# Side-chain choices for a nanobody against Immunity protein 50

This site on Immunity protein 50 from Paenibacillus poses a problem of mixed chemistry. Its strands expose threonines, glutamines and charged groups among scattered hydrophobic residues, with an acidic loop and helical segments alongside. A binder must cover the nonpolar surface without leaving buried polar groups short of partners.

Target sequence: MNKYKALISDFDQAKRNFGYLTSFNLSRGTEIEGFQVTLQITLAQSTFDYGEQLSITFTGVKDLEVGQLTGLICWLYLDITDISKDQLEDIRFKVVEYENDIFSLYCSQIAFEIIGQELM

Starting nanobody: EVQLVESGGGLVQPGGSLTLSCAASGFTISYANMAWYRQAPGKKRELVAAILPLDDTYYMDSVKGRFTISRDNAKNSVYLQMNSLRAEDTAVYYCARRLGFNGNIYSWGQGTLVTVSS

Here is the predicted structure of the unmutated complex.
């Protein structure tokens, strides 16, 4: 399994129990990171107790489209496609939230980890 | 409990080399954004190098070609190989777990001192 498909597989497994969008942070890196745009989100397991959350950071973001962020809290469903074979060296993934159309984007990198495990 | 423990600092001559290690516990580094920062006396803490999933790396200009950040997922550890050391590299070096580029640091290590002096 190539490294992009392995990342998507591990992401899908980590995402399985997390879906309620609790934060949406768009930022731009410094010149060290080539001023790349970053979207960082957190997803909770439930609407009543945020406990552990999945933190996801998309880096090298392009063509971000954002739907209704101020509506009802909803469970995100993310489809990540490996597009690294499309000859775009700095674009590797297409990401679509497909149930609620909360956002879509292209990006070069995906970081993810569960936060709050220790003391939340 | 999340912990980052740095080691490998010390006194070294100009032109010398050191390898810094950061052992992580309480989380898995495989898909994390990890970085080394440094702070010289009287100066602000600054980003030195970062490593993202799939081993994309970033370096401040003054260390490019001299420093190499790497990770070993099996040992849950991040490394900074520092070659061709200069007096201006003298600082406390910190391992960090980042949530993004903009200084959203989730965890810091305690730091390890590097002194470059003849």
């Amino acid at each position: 399994m190539n490294k992009y498909k392995a990342l998507i597989s591990d992401f899908d497994q980590a995402k399985r129990n997390f879906g309620y969008l609790t934060s949406f942070n768009l930022s731009r890196g410094t010149e060290i990171e080539g001023f790349q745009v970053t979207l960082q989100i957190t997803l909770a397991q439930s609407t009543f107790d945020y406990g552990e959350q999945l933190s996801i950071t998309f880096t090298g973001v392009k063509d971000l489209e954002v739907g209704q962020l101020t509506g009802l809290i909803c469970w995100l469903y993310l489809d990540i496609t490996d597009i690294s074979k499309d000859q775009l060296e700095d674009i590797r993934f297409k990401v679509v939230e497909y149930e609620n159309d909360i956002f879509s984007l292209y990006c070069s990198q995906i970081a993810f980890e569960i936060i709050g495990q220790e003391l939340m | 409990e999340v912990q980052l423990v740095e080691s490998g600092g010390g006194l070294v001559q100009p032109g010398g080399s050191l390898t810094l290690s950061c052992a992580a516990s309480g989380f898995t580094i495989s898909y994390a954004n990890m970085a080394w920062y440094r702070q010289a006396p009287g100066k602000k803490r600054e980003l030195v190098a970062a490593i993202l999933p799939l081993d994309d790396t970033y370096y401040m200009d003054s260390v490019k070609g001299r420093f190499t950040i790497s990770r070993d997922n099996a040992k849950n550890s991040v490394y900074l190989q520092m070659n061709s050391l200069r007096a201006e590299d003298t600082a406390v070096y910190y391992c960090a777990r980042r949530l993004g580029f903009n200084g959203n640091i989730y965890s810091w290590g305690q730091g390890t001192l590097v002194t470059v002096s003849s």

All structures and binding outcomes here come from computational prediction, not experiment. Numbering runs sequentially along each chain and follows no antibody scheme.

## Y to K at position 58

This CDR2 change is predicted to be very damaging. The binder's Y58 rests against target I32 and E33 and hydrogen-bonds to Q36. Lysine might seem suited to an acidic loop, but the mutant cannot be placed reliably, suggesting that the starting design depends on the ring. Tyrosine stays.

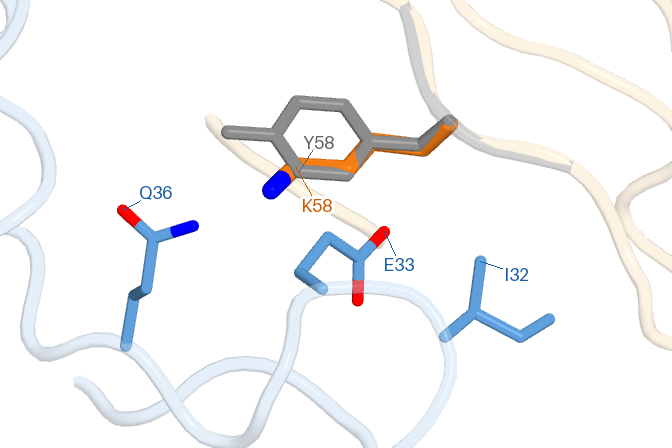
Y to K at position 58, overlaid on the earlier pose, with the old side chain gray, the new one orange, and target I32, E33 and Q36 blue. In every panel, a dashed line is a polar contact in that particular model; the text follows the consensus of the predictions, so the two can differ.

## Y to I at position 106

The calculation favors isoleucine at this CDR3 position. Tyrosine lies against target I115 and hydrogen-bonds to the G116 backbone, whereas isoleucine only grazes I115 and E118. These thinner contacts do not explain the gain. The mutant becomes the best design so far.

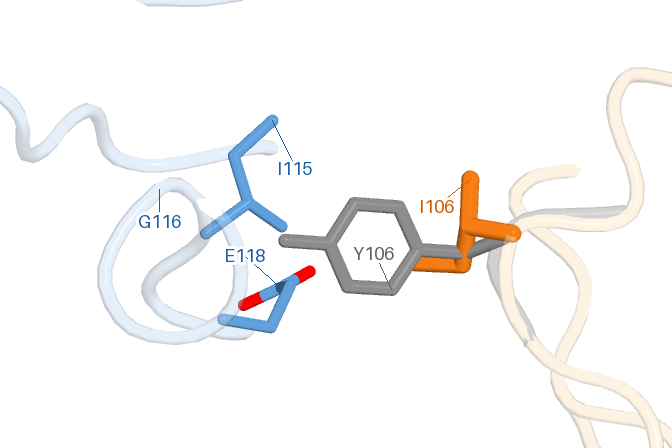
Y to I at position 106, beside target I115, G116 and E118.

## Y to K at position 58, with I106

On the updated binder, lysine is again predicted to weaken binding sharply. Tyrosine's contacts with target I32, E33 and Q36 give way to an uncertain binding arrangement, so the change is dropped.

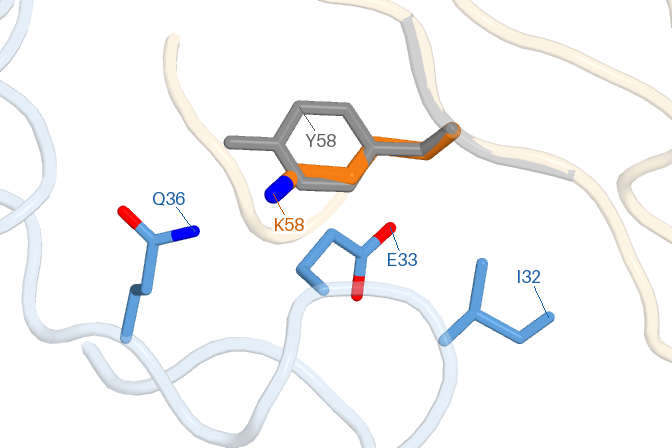
Y to K at position 58, overlaid on the earlier pose near target I32, E33 and Q36.

## F to K at position 101

Lysine at this CDR3 position is strongly disfavored. The binder's F101 covers target G29, E33, Q36, T38 and T59, and the mutant yields no dependable complex. Burying a charge on this patch may cost more than attraction to E33 repays. Phenylalanine is kept.

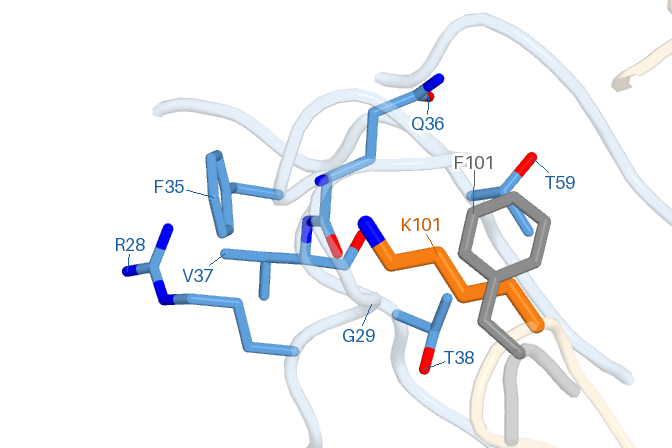
F to K at position 101, overlaid on the earlier pose among target residues including G29, Q36, T38 and T59.

## F to Q at position 101

Glutamine is predicted to be tolerated. It covers less of the target than phenylalanine but still meets E33 and adds hydrogen bonds to Q36 and T38, while binder R98 gains a salt bridge to target E33. Polar bonding appears to offset the lost ring. With no net advantage, F101 remains.

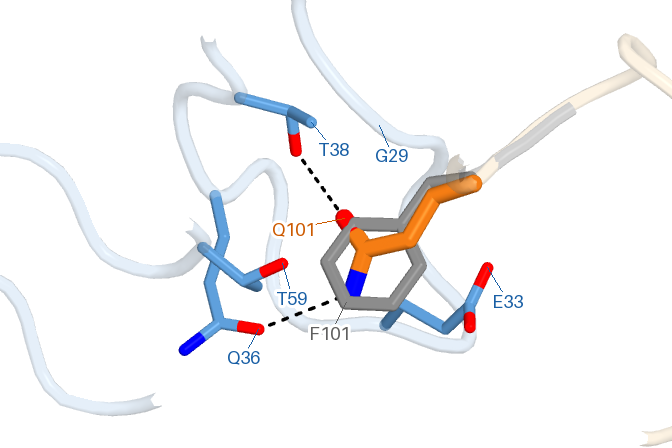
F to Q at position 101, with target G29, E33, Q36, T38 and T59.

## N to I at position 33

This CDR1 change is predicted to strengthen binding. Asparagine hardly reaches target E113, whereas isoleucine settles against T57 and A111, whose methyl groups plausibly suit a branched hydrocarbon. Elsewhere, binder M60 gains contact with target I32, and binder F101 loses its packing against target T38. The best design so far now carries I33 and I106.

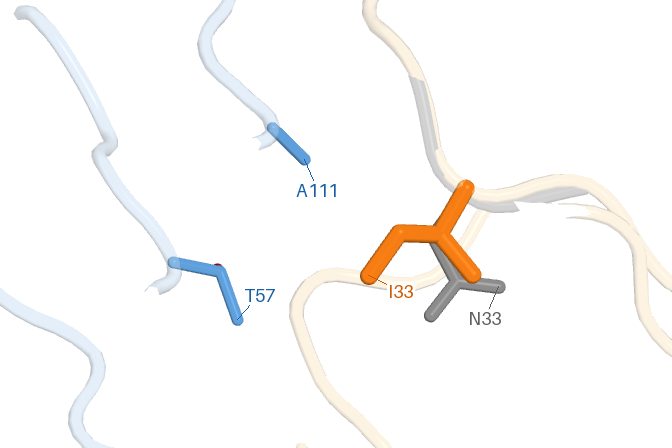
N to I at position 33, facing target T57 and A111.

## R to G at position 97

Glycine here in CDR3 is predicted to be harmful. Arginine forms a salt bridge with target E113, and glycine makes no lasting contact. Binder F27 and I106 now touch E113, while binder M60 and L99 lose contact with target I32 and Q40, respectively. The missing charge pair is a likely cause, perhaps along with a looser loop. R97 is retained.

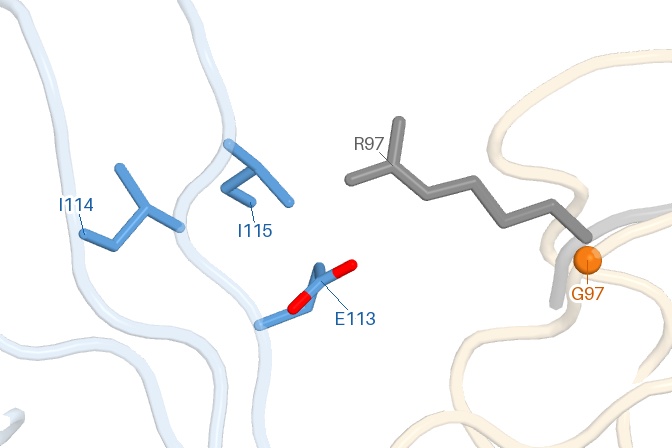
R to G at position 97, near target E113, I114 and I115.

## G to A at position 100

Adding a methyl group at this CDR3 position is predicted to be harmless. Like glycine, alanine only brushes target T38 and T57, and binder M60 leaves target I32 without evident cost. The best design so far is unchanged.

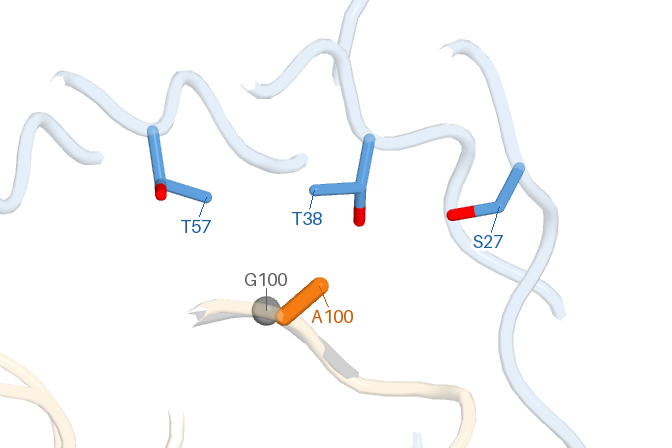
G to A at position 100, near target S27, T38 and T57.

## I to V at position 33 and L to Y at position 54

Together these changes are predicted to be highly damaging. Binder I33 contacts target T57 and A111, while L54 in CDR2 nestles among target K3, Y4, L7, F93 and Q109. The mutant has no trustworthy placement. Tyrosine may overfill the leucine's space, and valine may fall short of its partners, but neither is tested alone. Both are dropped.

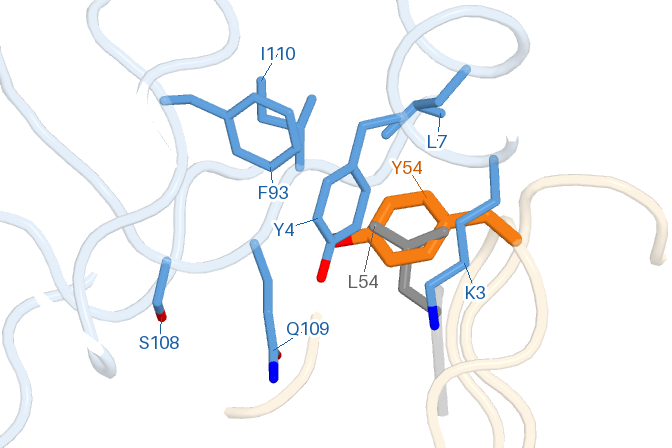
L to Y at position 54, among target residues including K3, Y4, L7, F93 and Q109.

## Y to K at position 58, with I33 and I106

In this background, lysine is predicted to be tolerated. It keeps tyrosine's contact with target E33 but not those with I32 and Q36. Binder L54 and D56 also lose some packing, while P53 gains some against target Q109. Only I33 separates this mutant from the previous K58 mutant, so support from CDR1 may make the ring dispensable. Lysine brings no gain, and Y58 stays.

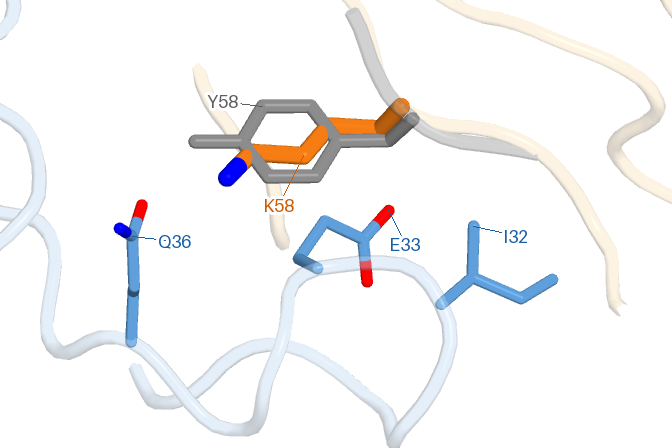
Y to K at position 58, beside target I32, E33 and Q36.

## Y to M at position 31

The calculation heavily disfavors methionine at this CDR1 position. Tyrosine fits against target L7, D10 and F112 and hydrogen-bonds to D10. Methionine preserves the packing and backbone-to-backbone hydrogen bond with F112 but loses L7 and D10. Reaching that helix therefore seems important, and Y31 is kept.

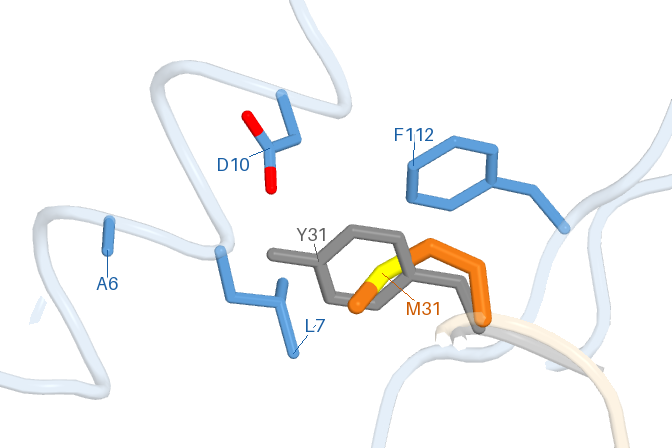
Y to M at position 31, with target A6, L7, D10 and F112.

## P to D at position 53

Aspartate here is predicted to weaken binding greatly. Proline sits against target A111, and the mutant finds no convincing bound position. The change may both relax the CDR2 turn and push a charge against nonpolar surface. Proline remains.

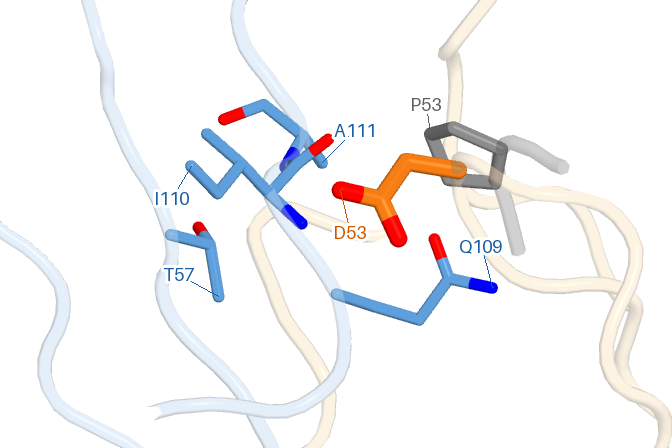
P to D at position 53, overlaid on the earlier pose near target T57, Q109, I110 and A111.

## Y to H at position 58

Histidine is neither favored nor disfavored by the calculation. Its ring keeps tyrosine's packing against target I32 and E33, and a hydrogen bond to the I32 backbone replaces the one to Q36. Binder M60 loses target I32, but binder D61 no longer lies near the like charge of target E31. The exchange looks even, and Y58 stays.

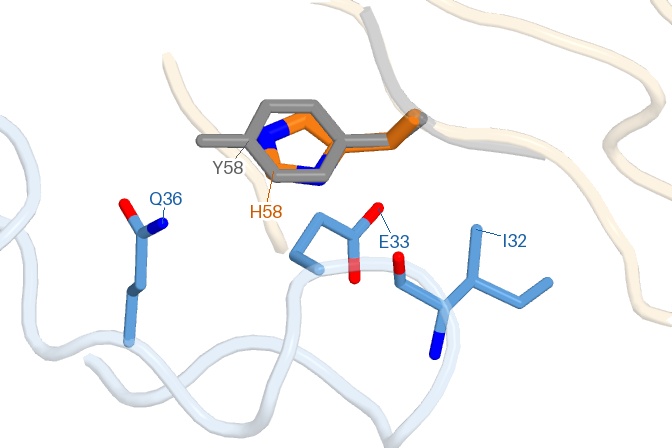
Y to H at position 58, beside target I32, E33 and Q36.

## Y to W at position 31

The larger ring is predicted to be harmless. Tryptophan reproduces tyrosine's contacts with target L7, D10 and F112, hydrogen bonds included, and also reaches A6. Binder D55 gains a salt bridge to target K3. Compared with methionine, this suggests that an aromatic hydrogen-bond donor suits the position. The extra contacts bring no clear benefit, so tyrosine is retained.

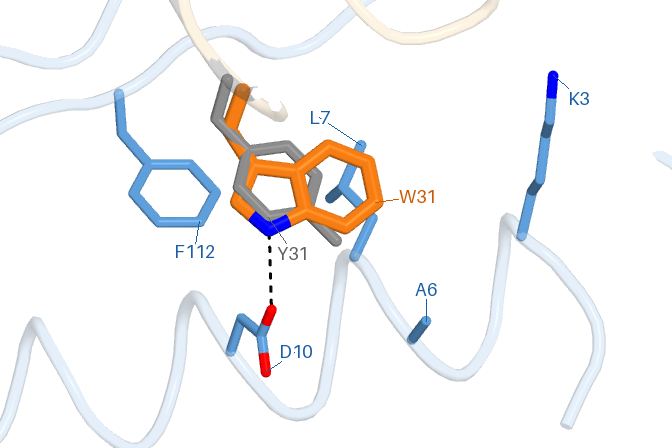
Y to W at position 31, with target K3, A6, L7, D10 and F112.

## F to I at position 101

This mutant is predicted to weaken binding. Isoleucine holds on to target E33 and T59 but loses phenylalanine's contacts with G29 and Q36. It offers neither the ring's breadth nor glutamine's hydrogen bonds, which may be why hydrophobicity alone falls short. F101 stays.

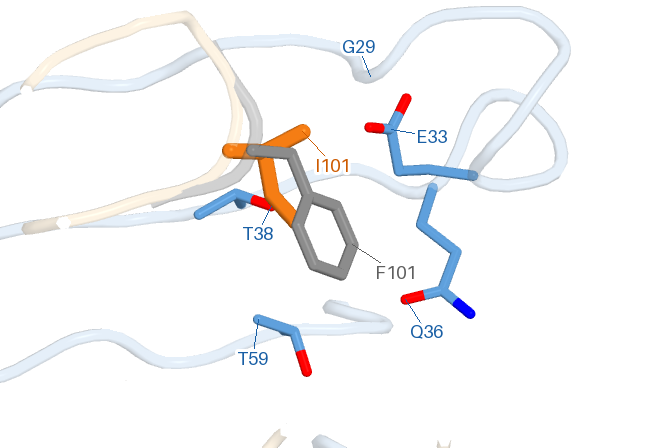
F to I at position 101, with target G29, E33, Q36, T38 and T59.

## Y to E at position 58 and N to G at position 102

The pair is predicted to be harmful. Glutamate keeps tyrosine's contacts with target E33 and Q36, but loses I32 and brings negative charge to an acidic loop. Glycine in CDR3 gives up asparagine's hydrogen bond to the backbone of target R28. Either change could be responsible, and neither is carried forward.

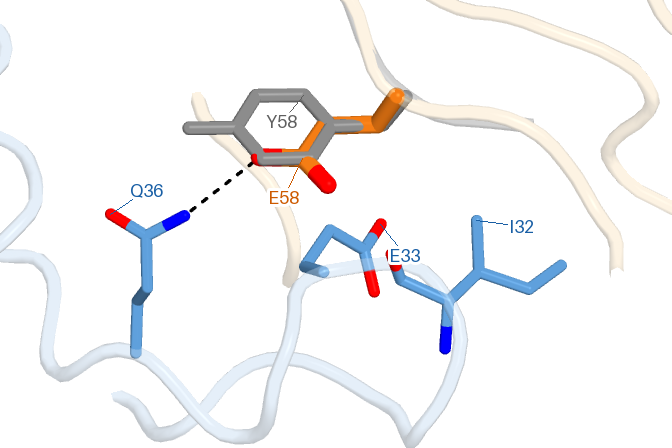
Y to E at position 58, beside target I32, E33 and Q36.

## G to A at position 100 and I to P at position 105

These CDR3 changes are predicted to be advantageous, and both are kept. Alanine lightly touches target Q40 as well as glycine's neighbors T38 and T57, while position 105 has no persistent target contact before or after. Binder L99 and I106 gain packing against target S55 and L119, respectively, and binder M60 loses target I32. Since alanine alone is neutral, the gain probably comes from proline or the combination, perhaps by shaping the loop.

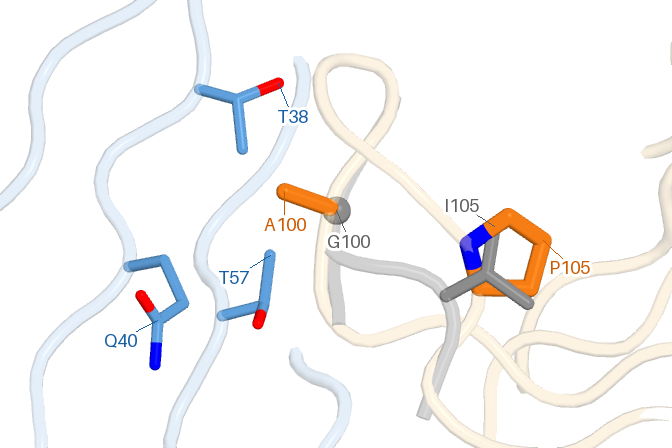
G to A at position 100 and I to P at position 105, with target T38, Q40 and T57.

## The resulting design and what the site asks for

The best design overall carries I33, A100, P105 and I106. The calculation strongly favors it over the start and places it on the target with confidence.

Final nanobody: EVQLVESGGGLVQPGGSLTLSCAASGFTISYAIMAWYRQAPGKKRELVAAILPLDDTYYMDSVKGRFTISRDNAKNSVYLQMNSLRAEDTAVYYCARRLAFNGNPISWGQGTLVTVSS

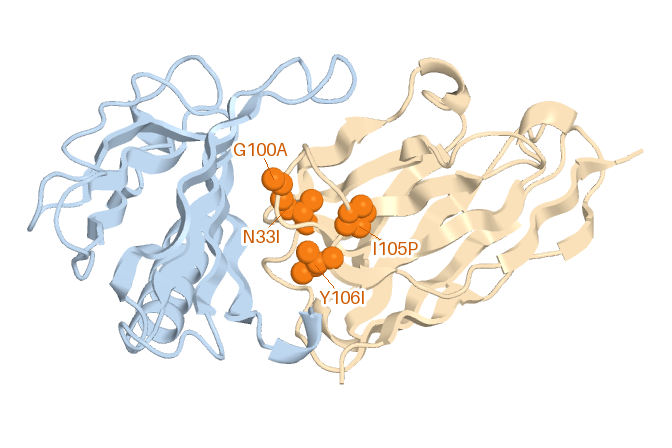
The whole final complex, with the target pale blue, the binder pale orange, and side chains that differ from the start as orange spheres.

In CDR1, the predictions favor tyrosine or tryptophan at position 31, reaching target L7 and D10, and isoleucine at 33 against target T57 and A111. In CDR2, they favor keeping P53. The enclosed L54 also looks worth preserving, though that evidence comes from a paired change. Position 58 accepts tyrosine, histidine or lysine once I33 is present.

In CDR3, the predictions favor arginine at 97 opposite target E113, and either a broad ring or a neutral hydrogen-bonding amide at 101. They also favor A100 with P105, and isoleucine at 106, for reasons that direct contacts do not settle.

The changes to avoid, by the same calculation, are methionine at 31, aspartate at 53, glycine at 97, lysine or isoleucine at 101, and lysine at 58 without I33, along with the pairings of V33 with Y54 and E58 with G102.